The target was ureidoglycolate lyase from Pseudomonas putida. Its binding site brought together the N-terminus, a largely nonpolar loop leading into a short helix, and an acidic patch near the C-terminus.

Target sequence: MRTLMIEPLTKEAFAQFGDVIETDGSDHFMINNGSTMRFHKLATVETAEPEDKAIISIFRADAQDMPLTVRMLERHPLGSQAFIPLLGNPFLIVVAPVGDAPVSGLVRAFRSNGRQGVNYHRGVWHHPVLTIEKRDDFLVVDRSGSGNNCDEHYFTEEQMLILNPHQ

Starting minibinder, 72 residues forming two helices: GLTKEEKKELKKELVSIFQEIIADILTTLYDGFQKKFGPKATPEERRAFIKFLLELEKPFLEFLREVKKLID

Backbone model:
Amino acid sequence: MRTLMIEPLTKEAFAQFGDVIETDGSDHFMINNGSTMRFHKLATVETAEPEDKAIISIFRADAQDMPLTVRMLERHPLGSQAFIPLLGNPFLIVVAPVGDAPVSGLVRAFRSNGRQGVNYHRGVWHHPVLTIEKRDDFLVVDRSGSGNNCDEHYFTEEQMLILNPHQ
Amino acid sequence: GLTKEEKKELKKELVSIFQEIIADILTTLYDGFQKKFGPKATPEERRAFIKFLLELEKPFLEFLREVKKLID
Repeated sequence: MRTLMIEPLTKEAFAQFGDVIETDGSDHFMINNGSTMRFHKLATVETAEPEDKAIISIFRADAQDMPLTVRMLERHPLGSQAFIPLLGNPFLIVVAPVGDAPVSGLVRAFRSNGRQGVNYHRGVWHHPVLTIEKRDDFLVVDRSGSGNNCDEHYFTEEQMLILNPHQ
Repeated sequence: GLTKEEKKELKKELVSIFQEIIADILTTLYDGFQKKFGPKATPEERRAFIKFLLELEKPFLEFLREVKKLID
């Protein structure tokens, strides 16, 4: 099984998969008579149909045992999905490019520094949210609407990957 | 000579190296597509290129399956 190299999460490296939601290195301007910095348009919520809604949720995710065998990825073909860490902790991101199925050789892994969220573009393959060592909370912004918005792809044994944050 | 356990570990390492080589080939092709055609490619063209990569990956995955049988 191939062990994924875990890359630092950067806007440049992540650009094909989605947006990185962060203040460091992001444009901003002052509002409210100079009392507030606005880091504008860090991500855009994508939907498919006019009646779709962007909704806000909190995901409370338990830690997975590491090293993790990456056995599947999921995608949301009808909307984007943002994850913003609420507690300042790093978390792991596993993604593959948009397509009818994930290409296992193109799967990449990233580590957030705890001050970075992500917004997956529509249809980007990703692993369900992964915490490091402990239960964690995420603000999630995604689509609510009709139709199926979750496809799952289960890897064959030859396609499975290893994720190890302690490498 | 190598022990039975050492031969088994060597075979696992060789399978892993082959998986890395396949990933490198696919990554090189995908990065080339993105660099040359990415800004201009339609969604349909991107999907077709990913489908091409999925078809290209299949014989390598089948070979790995056969090699794993020899390890067992």

All structures and effects on binding here were computational judgments from a structure prediction model, not measurements. Each round edited the parent sequence, meaning the best design so far. Residues belong to the binder unless marked as the target's.

## Round 1: Position 16

The edit p.Ser16Leu replaced a first-helix serine that grazed target Met1 and Arg2. Predicted binding was reduced, so the parent sequence stayed. Leucine only brushed target Met1, while Lys68 lost its salt bridge to target Glu157. The added bulk apparently bought no useful packing.

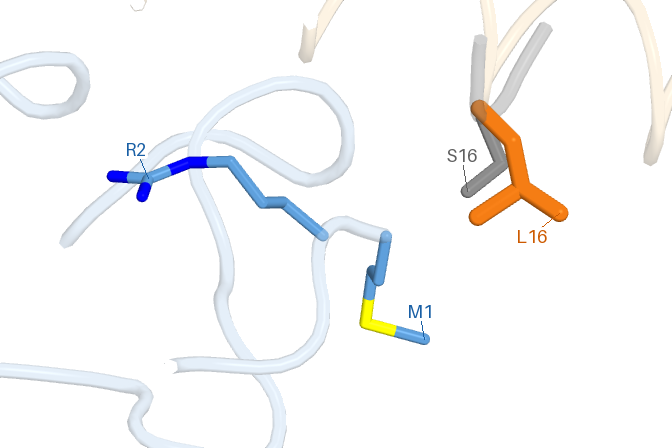
The edit p.Ser16Leu, with the old side chain gray, the new one orange, and target Met1 and Arg2 blue. Each close-up shows one of several predicted models, with close polar atoms joined by dashes; only those that persist from model to model count as bonds in the text.

## Round 2: Positions 20, 26, 30 and 47

This round combined p.Glu20Trp, p.Leu26Ile, p.Tyr30Trp and p.Arg47Tyr. Tyr30 had hydrogen-bonded to target Gln16 and rested against target Pro97 and Leu106. Glu20 lay against target Arg2, while Leu26 and Arg47 made glancing contacts. Predicted affinity was far lower, and the set was discarded. The binder could no longer be placed reliably. Tryptophan may have fitted the tyrosine's niche poorly, but no edit was isolated.

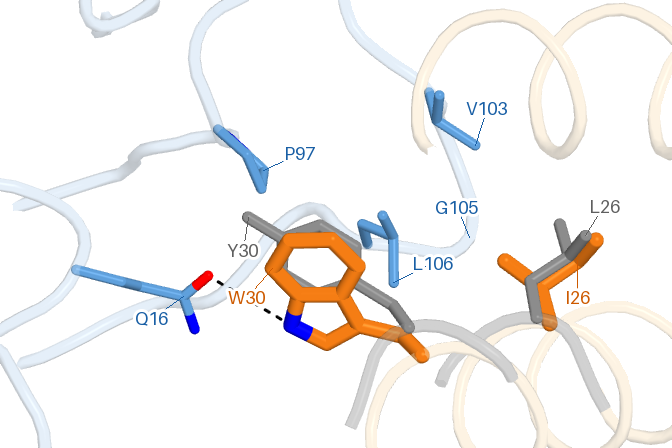
The edits p.Tyr30Trp and p.Leu26Ile with target Gln16, Pro97 and Leu106.

## Round 3: Positions 16, 54 and 63

Next came p.Ser16Glu, p.Leu54Ala and p.Phe63Lys. Of the old residues, only Leu54 made substantial contact, with target Ala101 and Val103. The set was predicted to be neutral and was not kept. Ala54 scarcely reached target Val103, but new packing by Leu26 and Ile50 may have compensated.

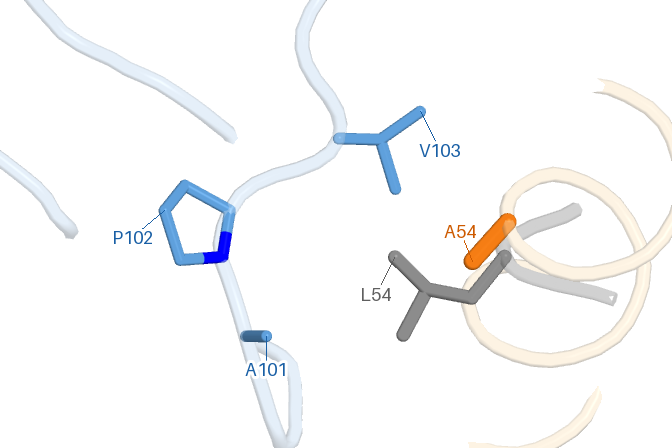
The edit p.Leu54Ala beside target Ala101, Pro102 and Val103.

## Round 4: Positions 31, 54 and 61

Here p.Leu54Ala returned with p.Asp31Asn and p.Leu61Phe. Asp31 had no stable target contact, whereas Leu61, on the second helix, lay against target Glu158 and Gln159. The combination was predicted to strengthen binding and became the parent sequence.

Phe61 kept the same partners, and Leu26 settled against target Leu106. Ser16 gained a hydrogen bond to the backbone of target Met1, while Gln19 traded its bond there for one to the backbone of target Met160. A broad aromatic ring may cover the carbon stems of glutamate and glutamine better than leucine does, although the gain belonged to the whole set.

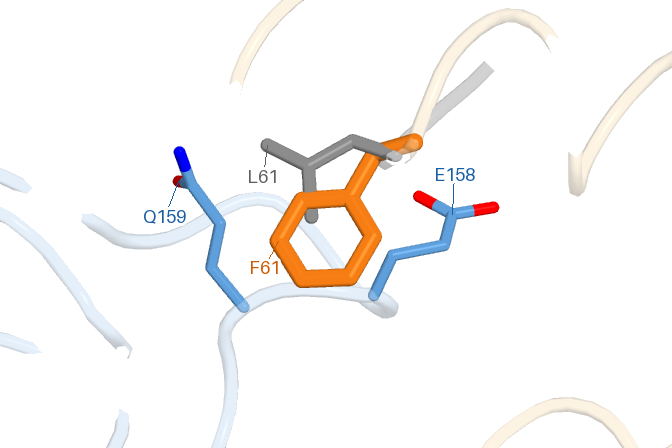
The edit p.Leu61Phe beside target Glu158 and Gln159.

## Round 5: Positions 32, 36, 54 and 72

The reversal p.Ala54Leu accompanied p.Gly32Ala, p.Lys36Ile and p.Asp72Gln. Ala54 had skimmed target Val103, and the others had no lasting contacts. Predicted binding was essentially unchanged, and the parent sequence stood. Leu54 again covered target Ala101 and Val103, suggesting that this packing added little.

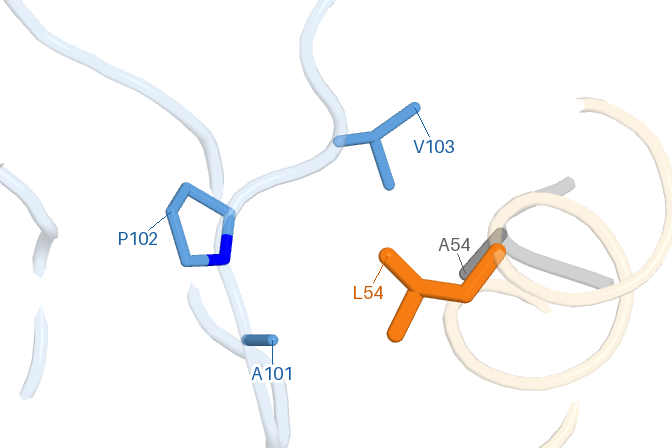
The edit p.Ala54Leu near target Ala101, Pro102 and Val103.

## Round 6: Position 15

A lone edit, p.Val15Thr, changed a valine that lightly touched target Met1. Predicted affinity was higher, and the edit was carried forward. Thr15 made no persistent target contact, so the contacts did not explain the gain. Swapping a methyl group for a hydroxyl may simply have suited a position open to water.

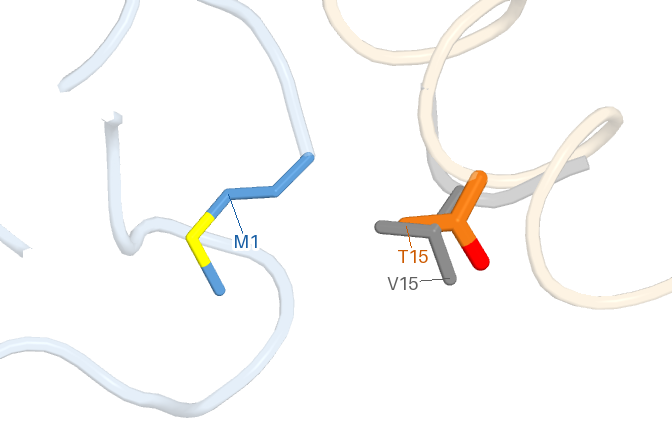
The edit p.Val15Thr near target Met1.

## Round 7: Position 16

Tested alone, p.Ser16Glu replaced the serine now hydrogen-bonded to the backbone of target Met1. It was predicted to be neutral and was left behind. Glu16 leaned on that methionine instead, and Arg47 gained a salt bridge to target Asp100, perhaps offsetting the lost bond.

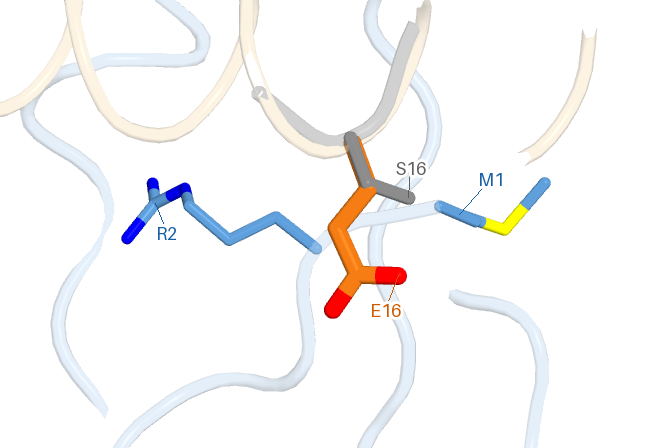
The edit p.Ser16Glu beside target Met1 and Arg2.

## Round 8: Positions 16, 27, 46 and 62

This time p.Ser16Glu came with p.Thr27Val, p.Arg46Lys and p.Glu62Ala. Thr27 had grazed target Gly105 and Leu106, while Arg46 and Glu62 lacked stable contacts. The set was predicted to weaken binding slightly and was dropped. Val27 kept the light contacts, but Glu57 exchanged its backbone hydrogen bond at target Ser104 for side-chain bonds to target Ser104 and Gln159, possibly a poorer arrangement.

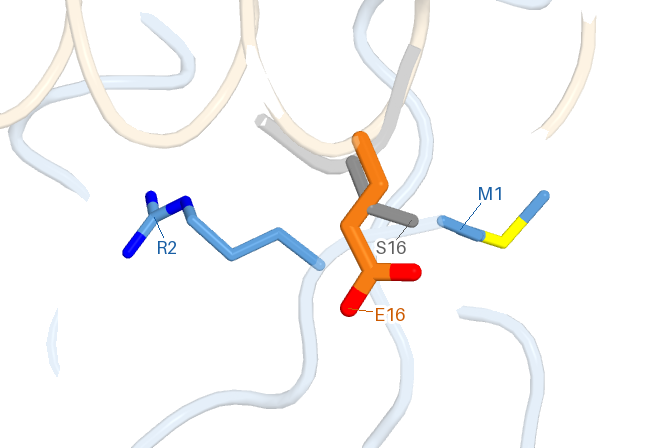
The edit p.Ser16Glu with target Met1 and Arg2.

## Round 9: Positions 3, 9, 16 and 18

Edits at three noncontacting positions, p.Thr3Ser, p.Glu9Lys and p.Phe18Val, joined p.Ser16Glu. Predicted affinity held level, and none was retained. Packing against target Met1 again replaced the serine's hydrogen bond, which therefore seemed dispensable.

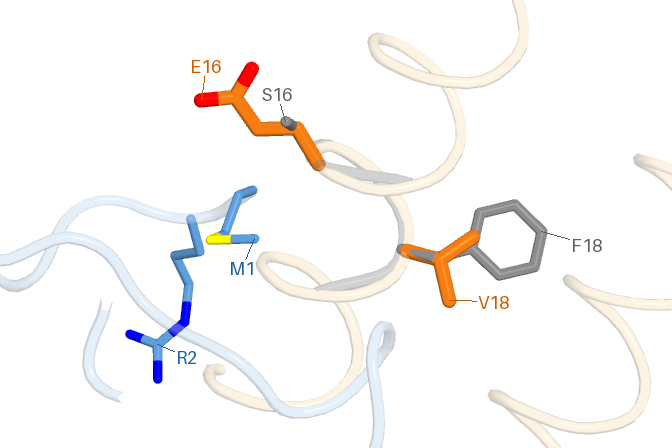
The edits p.Ser16Glu and p.Phe18Val with target Met1 and Arg2.

## Round 10: Positions 8, 22, 50 and 60

The edits were p.Lys8Glu, p.Ile22Val, p.Ile50Val and p.Phe60Ala. Only Ile50 had a regular partner, target Pro97. Predicted binding was slightly improved, giving a new parent sequence. Val50 loosely skirted target Pro97, Val98, Gly99 and Val103, while Thr27 gained a hydrogen bond to the backbone of target Gly105. Smaller side chains may together have let the helices settle differently.

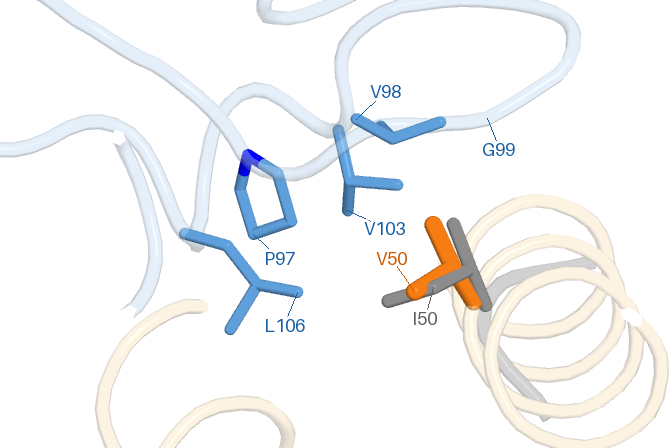
The edit p.Ile50Val among target Pro97, Val98, Gly99, Val103 and Leu106.

## Round 11: Positions 35, 43 and 63

None of the residues changed by p.Lys35Arg, p.Pro43Ala and p.Phe63Lys had consistently touched the target. The edits were predicted to be neutral and were not adopted. Their replacements also stayed off the interface, probably explaining the indifference.

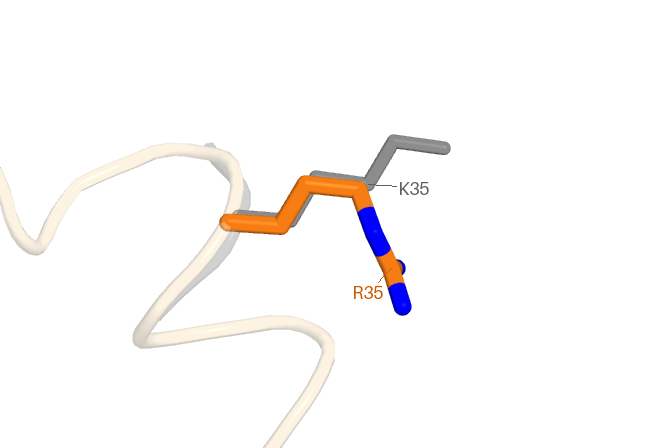
The edit p.Lys35Arg, with no target residue close enough to draw.

## Round 12: Positions 3, 35 and 47

Alongside p.Thr3Ser and p.Lys35Arg, both off the interface, p.Arg47Gln changed a residue resting on target Val98. Predicted binding was about the same, so the parent sequence remained. Gln47 preserved that contact, which apparently needed no positive charge.

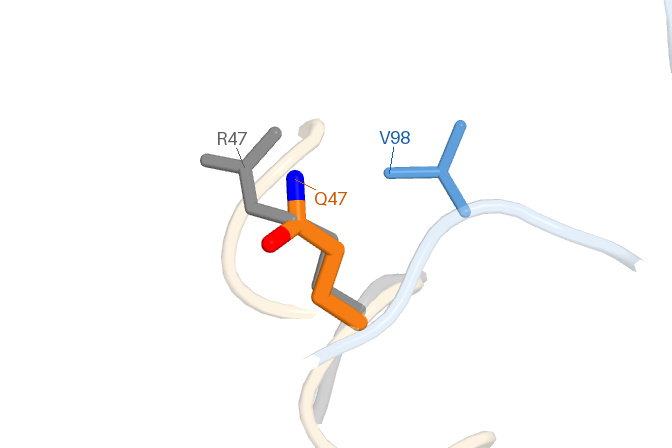
The edit p.Arg47Gln beside target Val98.

## Round 13: Positions 19, 20, 23 and 50

This round introduced p.Gln19Tyr, p.Glu20Tyr, p.Ala23Asn and p.Val50Leu. Gln19 had hydrogen-bonded to the backbones of target Arg2, Glu158 and Met160. Glu20 and Ala23 lay against target Arg2, Ala23 also met target Gly105, and Val50 skimmed the target's loop. The set was predicted to weaken binding greatly and was rejected.

Of those backbone bonds, Tyr19 kept only the one to target Glu158. Tyr20 lost contact, Asn23 bonded to target Arg2 but left target Gly105, and Leu50 remained loose. Ser16 and Thr27 also lost their backbone bonds, suggesting that added bulk displaced the first helix.

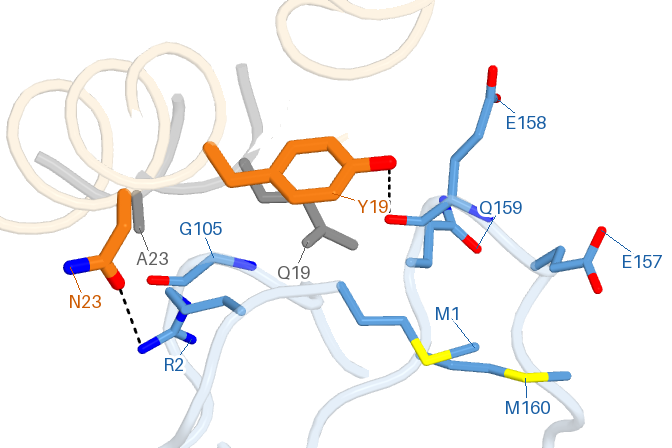
The edits p.Gln19Tyr and p.Ala23Asn with target Met1, Arg2, Gly105, Glu158 and Met160.

## Round 14: Positions 19, 50 and 61

Together, p.Gln19His, p.Val50Asn and p.Phe61Glu altered the backbone-binding glutamine, the valine by the target's loop, and the ring against target Glu158 and Gln159. Predicted affinity fell sharply, and the parent sequence was retained. No dependable bound arrangement emerged. Glu61 may have been repelled by the acidic patch, and histidine may not have reproduced glutamine's bonds.

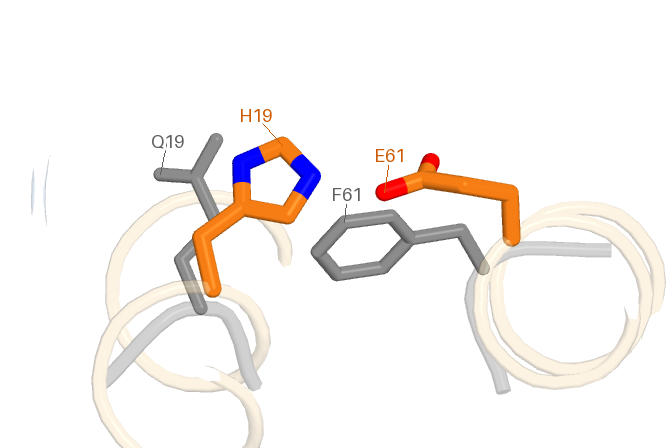
The edits p.Gln19His and p.Phe61Glu, with the old binder laid onto the new pose and no target residue close enough to draw.

## Round 15: Positions 26, 32, 54 and 60

The set comprised p.Leu26Val, p.Gly32Ala, p.Ala54Leu and p.Ala60Phe. Leu26 had rested on target Leu106 and Ala54 had brushed target Val103, while the others lacked contacts. It was predicted to be neutral and was not kept. Val26 met target Val103, Gly105 and Leu106, and Leu54 regained its packing, again suggesting little return on extra nonpolar contact here.

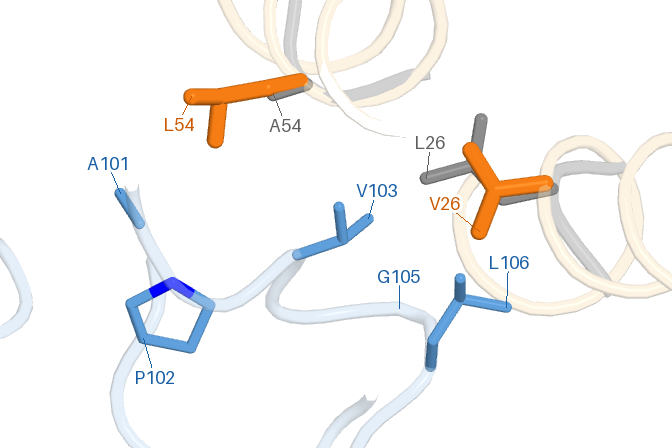
The edits p.Leu26Val and p.Ala54Leu with target Ala101, Val103, Gly105 and Leu106.

## Round 16: Positions 20, 50 and 59

Here p.Glu20Tyr, p.Val50Ile and p.Pro59Ala changed, respectively, a partner of target Arg2, a loose loop contact and a noncontacting residue. Predicted binding was effectively unchanged, leaving the parent sequence in place. Tyr20 lay against target Arg2 and hydrogen-bonded to the backbone of target Thr3, while Ile50 stayed loose. Tyr20 alone was therefore unlikely to explain the loss in round 13.

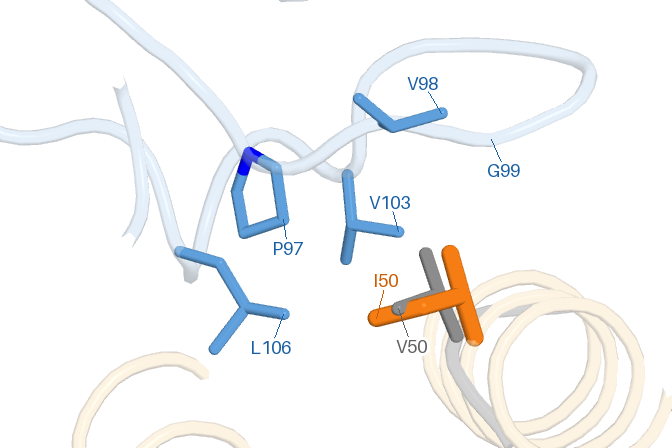
The edit p.Val50Ile among target Pro97, Val98, Gly99, Val103 and Leu106.

## What the predictions favored

The best design came from round 10 and carried the edits of rounds 4, 6 and 10. Its interface was confidently modelled, and predicted binding was far stronger than at the start.

Final sequence: GLTKEEKEELKKELTSIFQEIVADILTTLYNGFQKKFGPKATPEERRAFVKFLAELEKPAFEFLREVKKLID

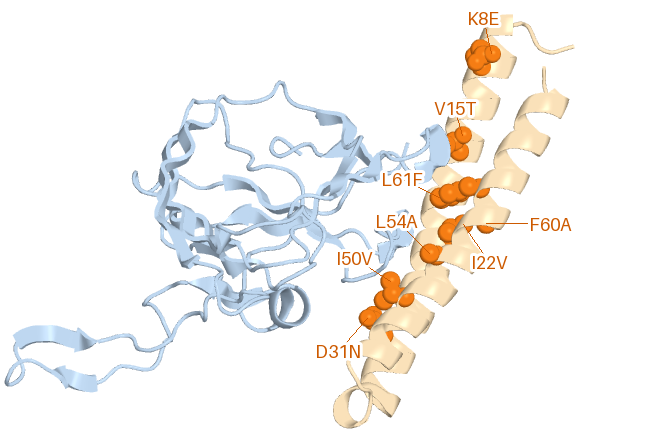
The final complex, with the target pale blue, the binder pale orange, and side chains differing from the start as orange spheres.

The predictions favored polar side chains that reached the target's backbone: Gln19 linking its two terminal regions, Thr27 at target Gly105, and Glu57 at target Ser104 and Gly105. Around these sat a small Ala23, an aliphatic residue at 26, and Tyr30, which combined packing with a hydrogen bond. Phe61 and Leu64 covered target Glu158, while Arg65 and Lys68 paired with its charge. Several of these roles were read from the structure and never tested by an edit.

Threonine was preferred to valine at 15, whereas positions 20, 47 and 54 tolerated some variety. The predictions argued against leucine at 16 and, from combined edits only, against replacing Gln19 or Tyr30, enlarging Ala23, or placing a negative charge at 61 beside the target's acidic patch.